User: A loop tyrosine, flanked by charged helices, marks this site on a phage-related regulatory protein from Clostridioides.

The target is: MTEDSTYKNPESIHEIIIRKLNSESGKNFKADLSITKALIDKRLKEGYSLEDFYKVIEAKVRRWRYTDMEIYIEPTILFGYEFESYLNEESSLSACNYGDMCYEDMY

The starting antibody Fv is: VH: EVKLVESGGDLVKPGGSLKLSCAASGFTFSSYVMSWVRQTPDKRLEWVATITGYSGIAYYPDSVKGRFTISRDNAKNTLYLQIDSLKSEDTAIYFCARGSGNIALGYWGQGTSVTVSS VL: DIVMTQSPATLSVTPGDRVSLSCRASQTDPSGLHWYQQKSHESPRLLIKFASKLESGIPSRFSGSGSGSDFTLSINSVEPEDVGVYYCQNLFLDTLTFGGGTKLEIK

Predicted complex (target, then binder):
């Protein structure tokens, strides 16, 4: 016998990720959009974890919220194949001696 | 300053193979997504390959999938494009480009010319 | 597959003219669109990213607008140095697609 609606099925990984993004950004993205699910699935298939998504979300929301880059806090930008670059931005300060990953580029 | 220098373009026959190189300097190469974009004689731009910096995950359009292989050697700061089973439609100038955010291509090399002629 | 349609194919102008170049995507893409300029015998140069953000070092006479599937590059007073071909570029599901280009020339 199936449980009633008060015993919810576990959230999908997509719902968990988008809830985190919404909570951090104050926005209301939908987890069931096909492009959002496809991008999350591609990153998961590439071997990234839930914690990697959290790290990207926290880093980019921290850097972009309340700036002119705030409109770019969205799934299609955060979860595209720059995802790995966003995930590893901690090295951006060391990269300033070698290129354009300085504070201005971190917007 | 960011600098990208392509090499290895040549005149080749259909069915042949060619390996292009792009020497990178002025940035931490392993931190960046890198791409190849070609310009055909009619001046159209066509993306042909992208590779991520740390994990080396590769992406291709269907038009070249199975014939083109992008790779990188992070120790040598060099990006590569292996082109197999060359066709006349592969005739183009091949540019190396570095991503700058959401796959906006902020830095481009000068290009290397590939001509496929019978 | 996304098709990027640019119009007009060729635009002949007098210096000082205000001009607009059109780019239409065959599908809606929330991540925005990028614009490139290519002068004769040069590599493409990034002008505008995310539809409206002017790249550092690009003259303020260039601007971009639009969202969804319809995008415009504007030059508010064309200068002779602006001669070249202008391309739009979109990202959808890790696929980069360029428009066919608009050639800007001086009468």
């Amino acid at each position: 016998m199936t449980e009633d609606s008060t015993y919810k099925n576990p959230e999908s990984i997509h719902e968990i990720i988008i809830r985190k993004l919404n909570s951090e950004s104050g926005k209301n993205f939908k987890a069931d959009l096909s492009i959002t699910k496809a991008l999350i699935d591609k990153r998961l298939k590439e071997g990234y974890s839930l914690e990697d998504f959290y790290k990207v979300i926290e880093a980019k929301v921290r850097r972009w919220r309340y700036t002119d880059m705030e409109i770019y806090i969205e799934p299609t930008i955060l979860f595209g194949y720059e995802f790995e670059s966003y995930l590893n931005e901690e090295s951006s300060l060391s990269a300033c001696n070698y290129g354009d990953m300085c504070y201005e580029d971190m917007y | 300053e960011v600098k990208l220098v392509e090499s290895g373009g040549d005149l080749v026959k259909p069915g042949g193979s060619l390996k292009l190189s792009c020497a990178a300097s002025g940035f931490t190469f392993s931190s960046y997504v890198m791409s190849w974009v070609r310009q055909t004689p009619d001046k159209r731009l066509e993306w042909v390959a992208t590779i991520t910096g740390y994990s080396g995950i590769a992406y291709y359009p269907d038009s070249v999938k199975g014939r083109f292989t992008i790779s990188r050697d992070n120790a040598k700061n060099t990006l590569y494009l292996q082109i197999d089973s060359l066709k006349s439609e592969d005739t183009a100038i091949y540019f190396c480009a570095r991503g700058s955010g959401n796959i906006a291509l902020g830095y481009w090399g000068q290009g290397t010319s590939v001509t496929v002629s019978s | 597959d996304i098709v990027m349609t640019q119009s007009p194919a060729t635009l002949s102008v007098t210096p000082g003219d205000r001009v607009s170049l059109s780019c239409r995507a065959s599908q809606t893409d929330p991540s925005g669109l990028h614009w490139y300029q290519q002068k004769s015998h040069e590599s493409p140069r990034l002008l505008i990213k995310f539809a409206s953000k002017l790249e550092s070092g690009i003259p303020s006479r260039f601007s971009g607008s639009g969202s969804g599937s319809d995008f415009t590059l504007s030059i508010n007073s064309v200068e002779p140095e602006d001669v070249g071909v202008y391309y739009c570029q979109n990202l959808f599901l890790d696929t980069l697609t360029f428009g066919g280009g608009t050639k800007l020339e001086i009468k």

How should I read your answers?

Expert: Every structure and outcome here is computed, not measured. Numbering runs sequentially along each chain. Binder residues carry VH or VL; all others are the target's. Each round starts from the incumbent, the best design so far.

User: Assess whether VH Ser100→Glu, VH Gly101→Leu and VL Lys53→Thr damage binding.

Expert: They don't; predicted binding is about level, and the incumbent stays. In CDR-H3, VH Leu101 reaches Tyr72, while VH Glu100 finds no steady partner. VL Thr53 gives up a salt bridge to Asp68, and the pose shifts. Gains and losses may cancel.

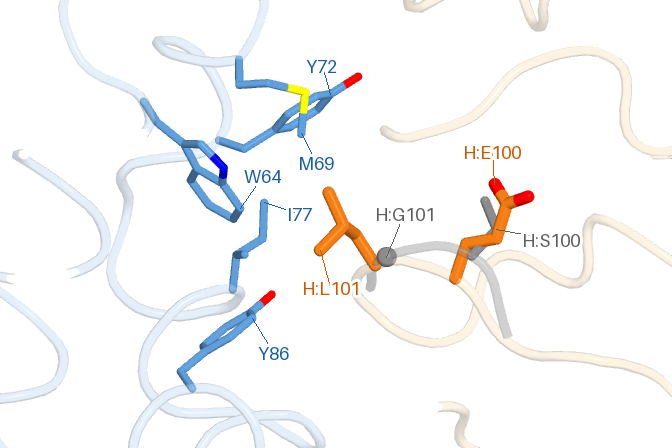
VH Gly101→Leu and Ser100→Glu near target Trp64, Tyr72 and Tyr86, overlaid on the new pose, with old side chains gray, new ones orange and target residues blue. The close-ups each come from a single predicted structure, whose polar contacts are dashed; a bond that most other predictions lack is treated as absent in the text.

User: Do VH Tyr54→Arg, VH Ile103→Gly and VL Leu96→Ile improve recognition?

Expert: Yes, predicted recognition improves, and all three carry forward. In CDR-H2, VH Arg54 keeps the backbone hydrogen bond to Glu84 but loses the tyrosine's packing. VH Gly103 still grazes Tyr81, and VL Ile96 rests against it as leucine does. These contacts don't explain the gain.

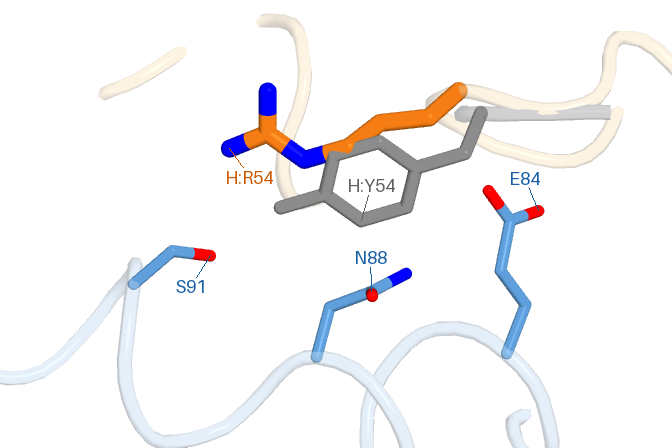
VH Tyr54→Arg beside target Glu84 and Asn88.

User: What's the verdict on VH Gly56→Tyr and VH Gly101→Leu?

Expert: Favorable: stronger predicted binding, and a new incumbent. Where glycine offers almost nothing, VH Leu101 nestles against Trp64, Tyr72 and Tyr86. Covering these aromatic rings with a nonpolar side chain plausibly helps. VH Tyr56 makes no lasting contact, though it could contribute indirectly.

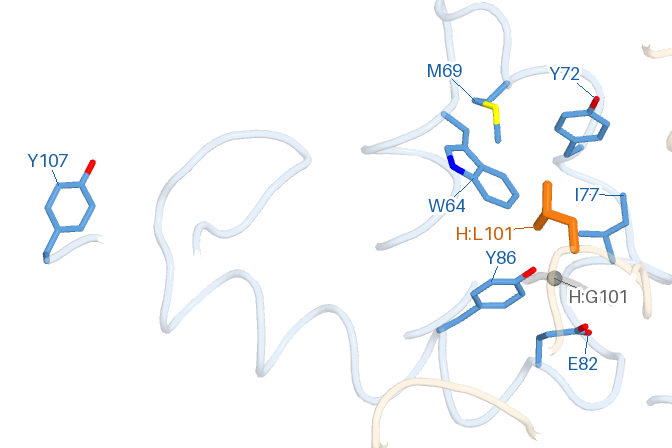
VH Gly101→Leu among target Trp64, Tyr72 and Tyr86.

User: With VH Gly103→Val and VL Asp94→Phe, is binding tighter or looser than the incumbent's?

Expert: Far looser, as modelled. In CDR-L3, VL Asp94 forms salt bridges with Lys42 and Arg43; phenylalanine lies against both but cannot balance their charge. VH Val103 meets Tyr81, and the binder shifts. The added packing apparently cannot replace the ion pairs.

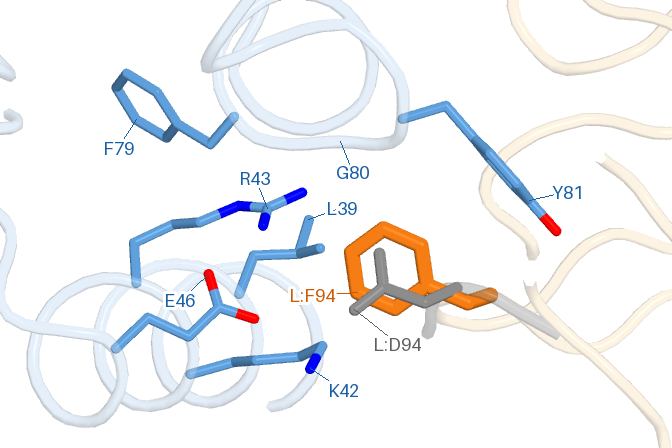
VL Asp94→Phe beside target Lys42, Arg43 and Tyr81.

User: VH Tyr56→Gly, VH Ser100→Glu and VL Lys53→Thr: keep or toss?

Expert: Toss; predicted binding worsens greatly. None of these positions does more than brush the target here, yet the pose moves and VH loses hydrogen bonds to Glu84 and Ser85. The first round tolerates the latter two replacements, so VH Tyr56 may support its loop, although the backgrounds differ.

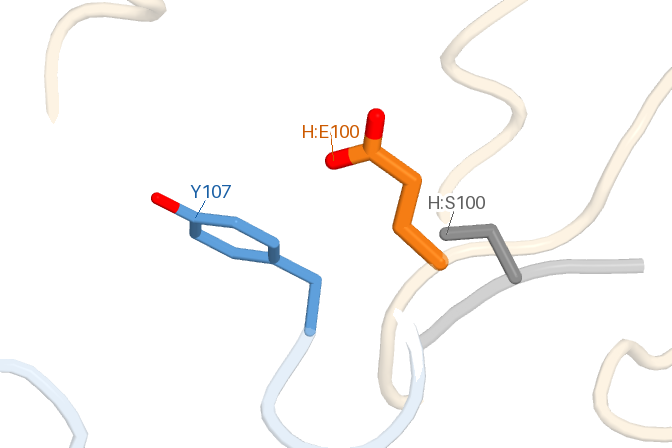
VH Ser100→Glu with target Tyr107.

User: Assess whether VH Ser31→Gln, VL Phe50→Asp and VL Leu93→Phe damage binding.

Expert: They do; computed binding suffers badly, and no reliable pose emerges. In the incumbent, the VH Ser31 backbone bonds to Ser85, VL Phe50 covers Tyr72 and Ile77, and VL Leu93 fits against Ala38 and Leu39. Charge at the first nonpolar patch or bulk at the second could be responsible.

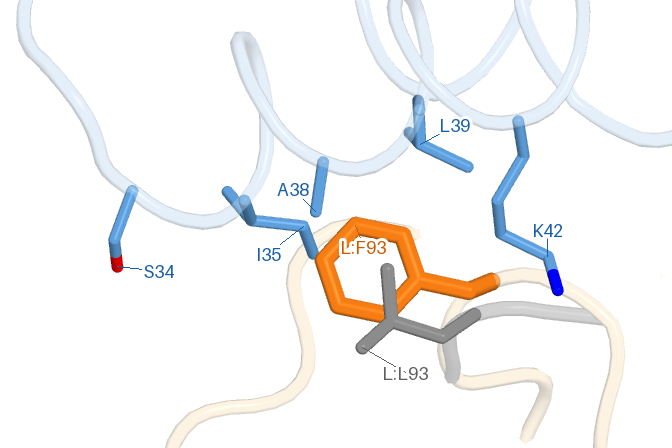
VL Leu93→Phe, placed on the earlier pose, near target Ala38 and Leu39.

User: Do VH Thr52→Ser, VL Leu91→Arg and VL Asp94→Ser improve recognition?

Expert: No, predicted recognition worsens sharply, leaving the new contacts uncertain. The incumbent's VH Thr52 bonds to Glu84, and its VL Leu91 leans on Tyr81. Adding arginine while removing the acidic partner of Lys42 and Arg43 probably suits this basic region poorly.

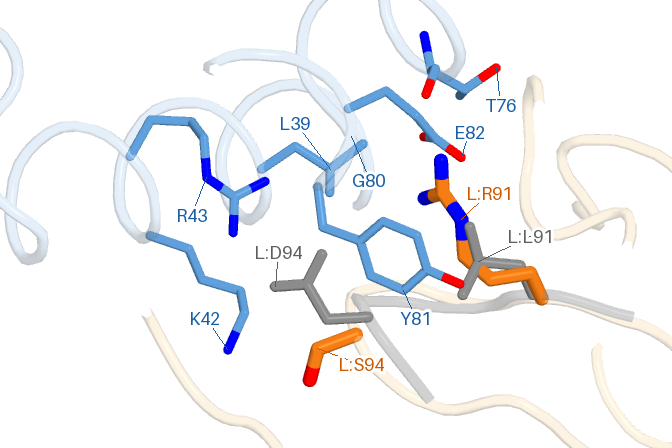
VL Asp94→Ser and Leu91→Arg, placed on the earlier pose, near target Lys42, Arg43 and Tyr81.

User: What's the verdict on VH Ser55→Arg, VH Gly103→Leu and VL Leu93→Gln?

Expert: Unfavorable: much weaker predicted binding, with no trustworthy placement. VH Ser55 hydrogen-bonds to Tyr48 and Glu84, and VH Gly103 skims Tyr81 and Glu82, so larger residues may crowd both spots. Glutamine would also bring a polar group to Ala38 and Leu39.

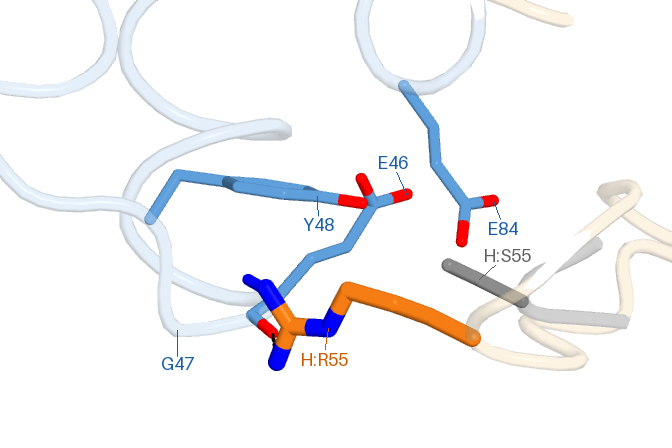
VH Ser55→Arg near target Glu46, Tyr48 and Glu84.

User: Do VH Arg54→Lys, VH Ile57→Phe and VL Asp94→Glu tighten or loosen binding?

Expert: They loosen it greatly in the prediction. VL Glu94 bridges to Arg43 but no longer to Lys42. VH Lys54 keeps Glu84 but leaves Asn88, while VH Phe57 retains isoleucine's contacts with Glu46 and Tyr48. Preserving charge seems insufficient, though no replacement is isolated.

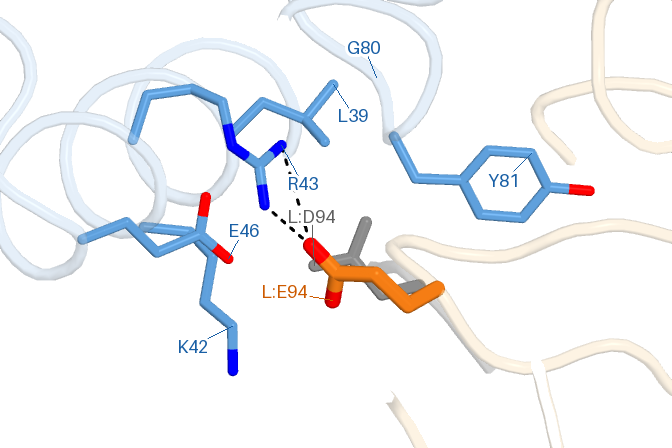
VL Asp94→Glu beside target Lys42, Arg43 and Glu46.

User: VH Ser100→Glu, VH Ala104→Ile and VL Thr95→Ile: keep or toss?

Expert: Keep; predicted binding improves, making this the incumbent. VH Glu100 grazes Glu82 as serine does, VH Ile104 newly brushes it, and VL Ile95 has no steady contact. Such faint contacts explain little; the replacements may instead shape the loops.

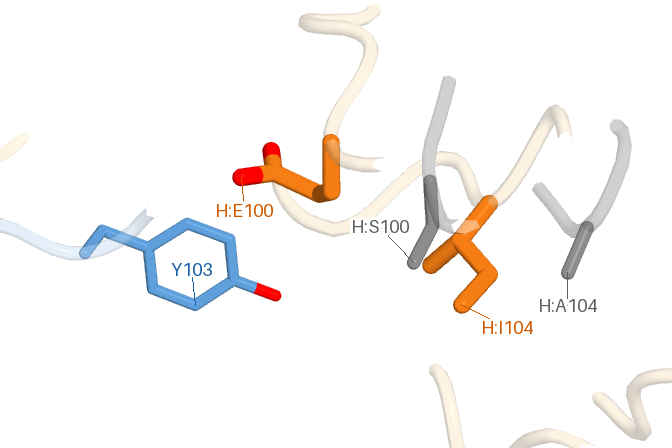
VH Ser100→Glu and Ala104→Ile with target Tyr103.

User: Assess whether VL Leu93→Pro and VL Ile96→Thr damage binding.

Expert: They do; modelled binding suffers severely, and the pose is unresolved. VL Leu93 sits against Ile35 and Leu39 in the incumbent, whereas VL Ile96 only skims Tyr81. Proline may both remove that helix packing and distort CDR-L3.

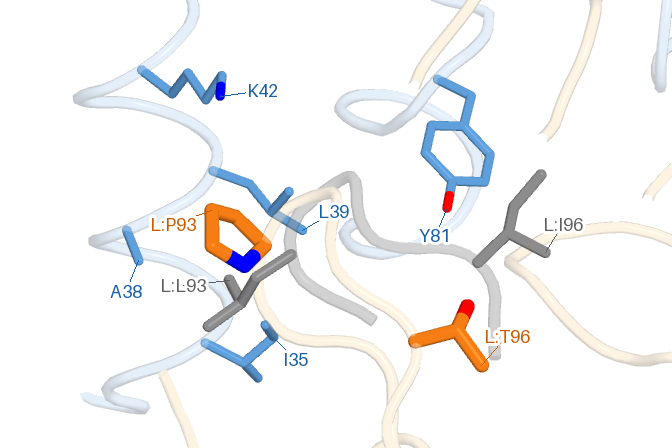
VL Leu93→Pro and Ile96→Thr near target Ile35, Leu39 and Tyr81.

User: Do VH Ile104→Val and VL Leu93→Arg improve recognition?

Expert: No, predicted recognition falls steeply, without a dependable pose. Valine merely trims a side chain that hardly reaches Glu82. Arginine's charge facing nonpolar Ile35 and Leu39 is the likelier cause.

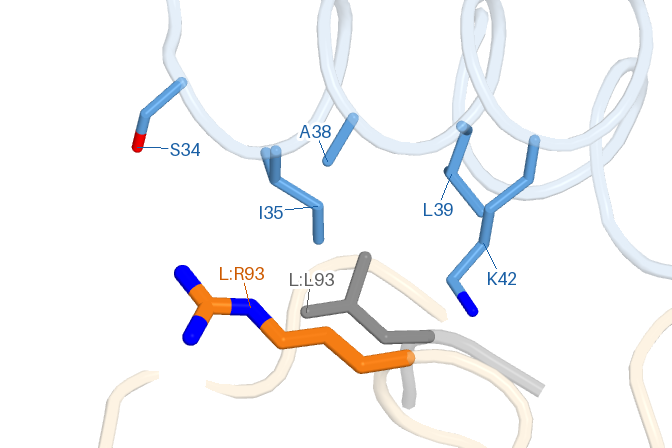
VL Leu93→Arg, placed on the earlier pose, near target Ile35, Leu39 and Lys42.

User: What's the verdict on VH Arg54→Tyr, VH Asn102→Val and VL Asp94→Glu?

Expert: Unfavorable: far weaker computed binding. VH Tyr54 touches Asn88 without arginine's hydrogen bond. VH Val102 stays against Ile77 but loses the backbone bond to Glu82. VL Glu94 keeps both salt bridges this time, so the missing hydrogen bonds may matter more.

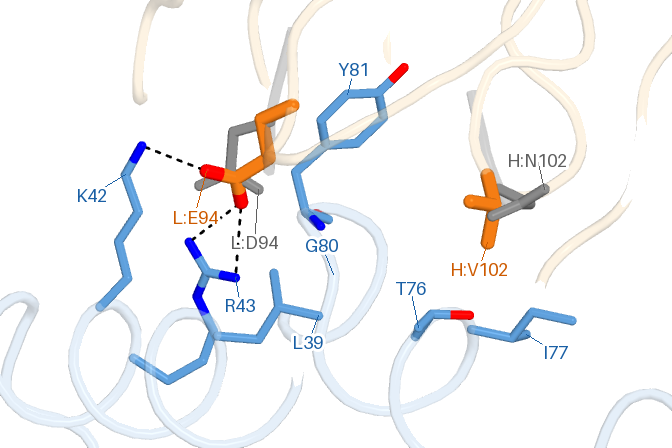
VL Asp94→Glu and VH Asn102→Val with target Lys42, Arg43 and Ile77.

User: Is binding tighter or looser with VH Asn102→Val and VL Phe92→Ser?

Expert: Much looser, by prediction. VH Val102 again keeps Ile77 and loses its backbone bond to Glu82, and VH Gly103 loses its own, suggesting that the branched side chain disturbs the loop. Small, polar VL Ser92 also surrenders most of phenylalanine's contact with Ile35.

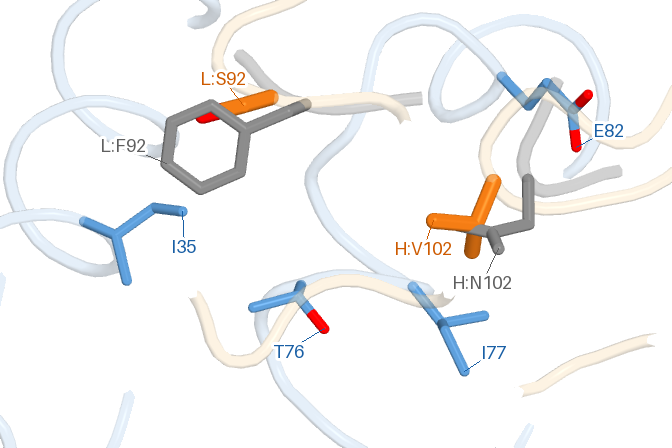
VH Asn102→Val and VL Phe92→Ser with target Ile35, Ile77 and Glu82.

User: VH Ile104→Met, VH Tyr107→His and VL Leu93→Lys: keep or toss?

Expert: Toss; expected binding is far worse, with no credible pose. The two VH positions have little or no target contact in the incumbent. Suspicion falls on lysine, which would replace leucine's fit against Ile35 and Leu39 with a charge.

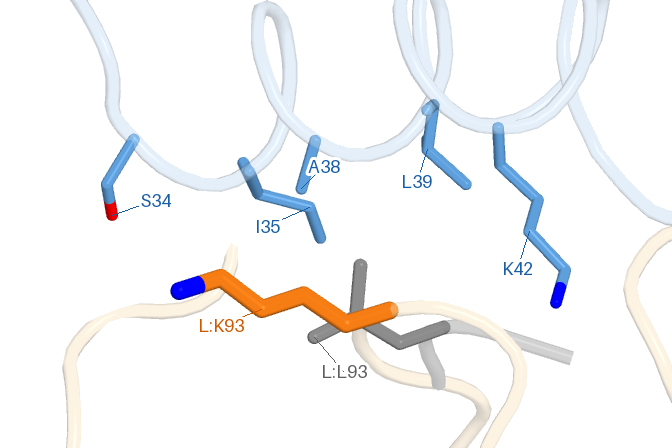
VL Leu93→Lys near target Ile35, Leu39 and Lys42.

User: Which design is best overall?

Expert: The incumbent from round ten, predicted to bind far better than the start, with a confidently modelled interface: VH: EVKLVESGGDLVKPGGSLKLSCAASGFTFSSYVMSWVRQTPDKRLEWVATITGRSYIAYYPDSVKGRFTISRDNAKNTLYLQIDSLKSEDTAIYFCARGELNGILGYWGQGTSVTVSS VL: DIVMTQSPATLSVTPGDRVSLSCRASQTDPSGLHWYQQKSHESPRLLIKFASKLESGIPSRFSGSGSGSDFTLSINSVEPEDVGVYYCQNLFLDIITFGGGTKLEIK

It carries VH Tyr54→Arg, Gly56→Tyr, Ser100→Glu, Gly101→Leu, Ile103→Gly and Ala104→Ile, plus VL Thr95→Ile and Leu96→Ile.

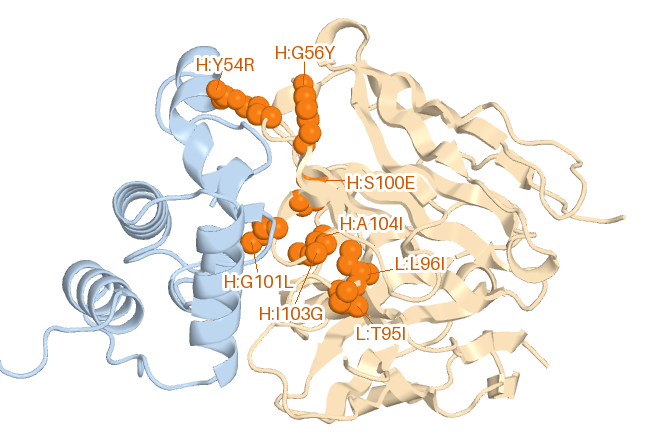
The final complex, with the target pale blue, the binder pale orange and the replaced side chains as orange spheres.

User: What does this target want from a binder?

Expert: The predictions favor surrounding Tyr81 with VH Val33, VH Thr50, VH Tyr59 and VL Leu91. They favor nonpolar side chains on three further patches: VH Leu101 at Trp64 and Tyr86, VL Phe50 at Tyr72 and Ile77, and VL Phe92 and VL Leu93 along the helix bearing Ile35 and Leu39.

Among polar contacts, they favor the short acid VL Asp94 facing Lys42 and Arg43, hydrogen bonds from CDR-H2 to Glu84, and backbone bonds from VH Asn102 and VH Gly103 to Glu82.

They argue against replacing VL Leu93 or VL Asp94, even with similar residues, putting valine at VH 102, or enlarging VH Gly103. Because every round combines replacements, each single-position preference remains an inference.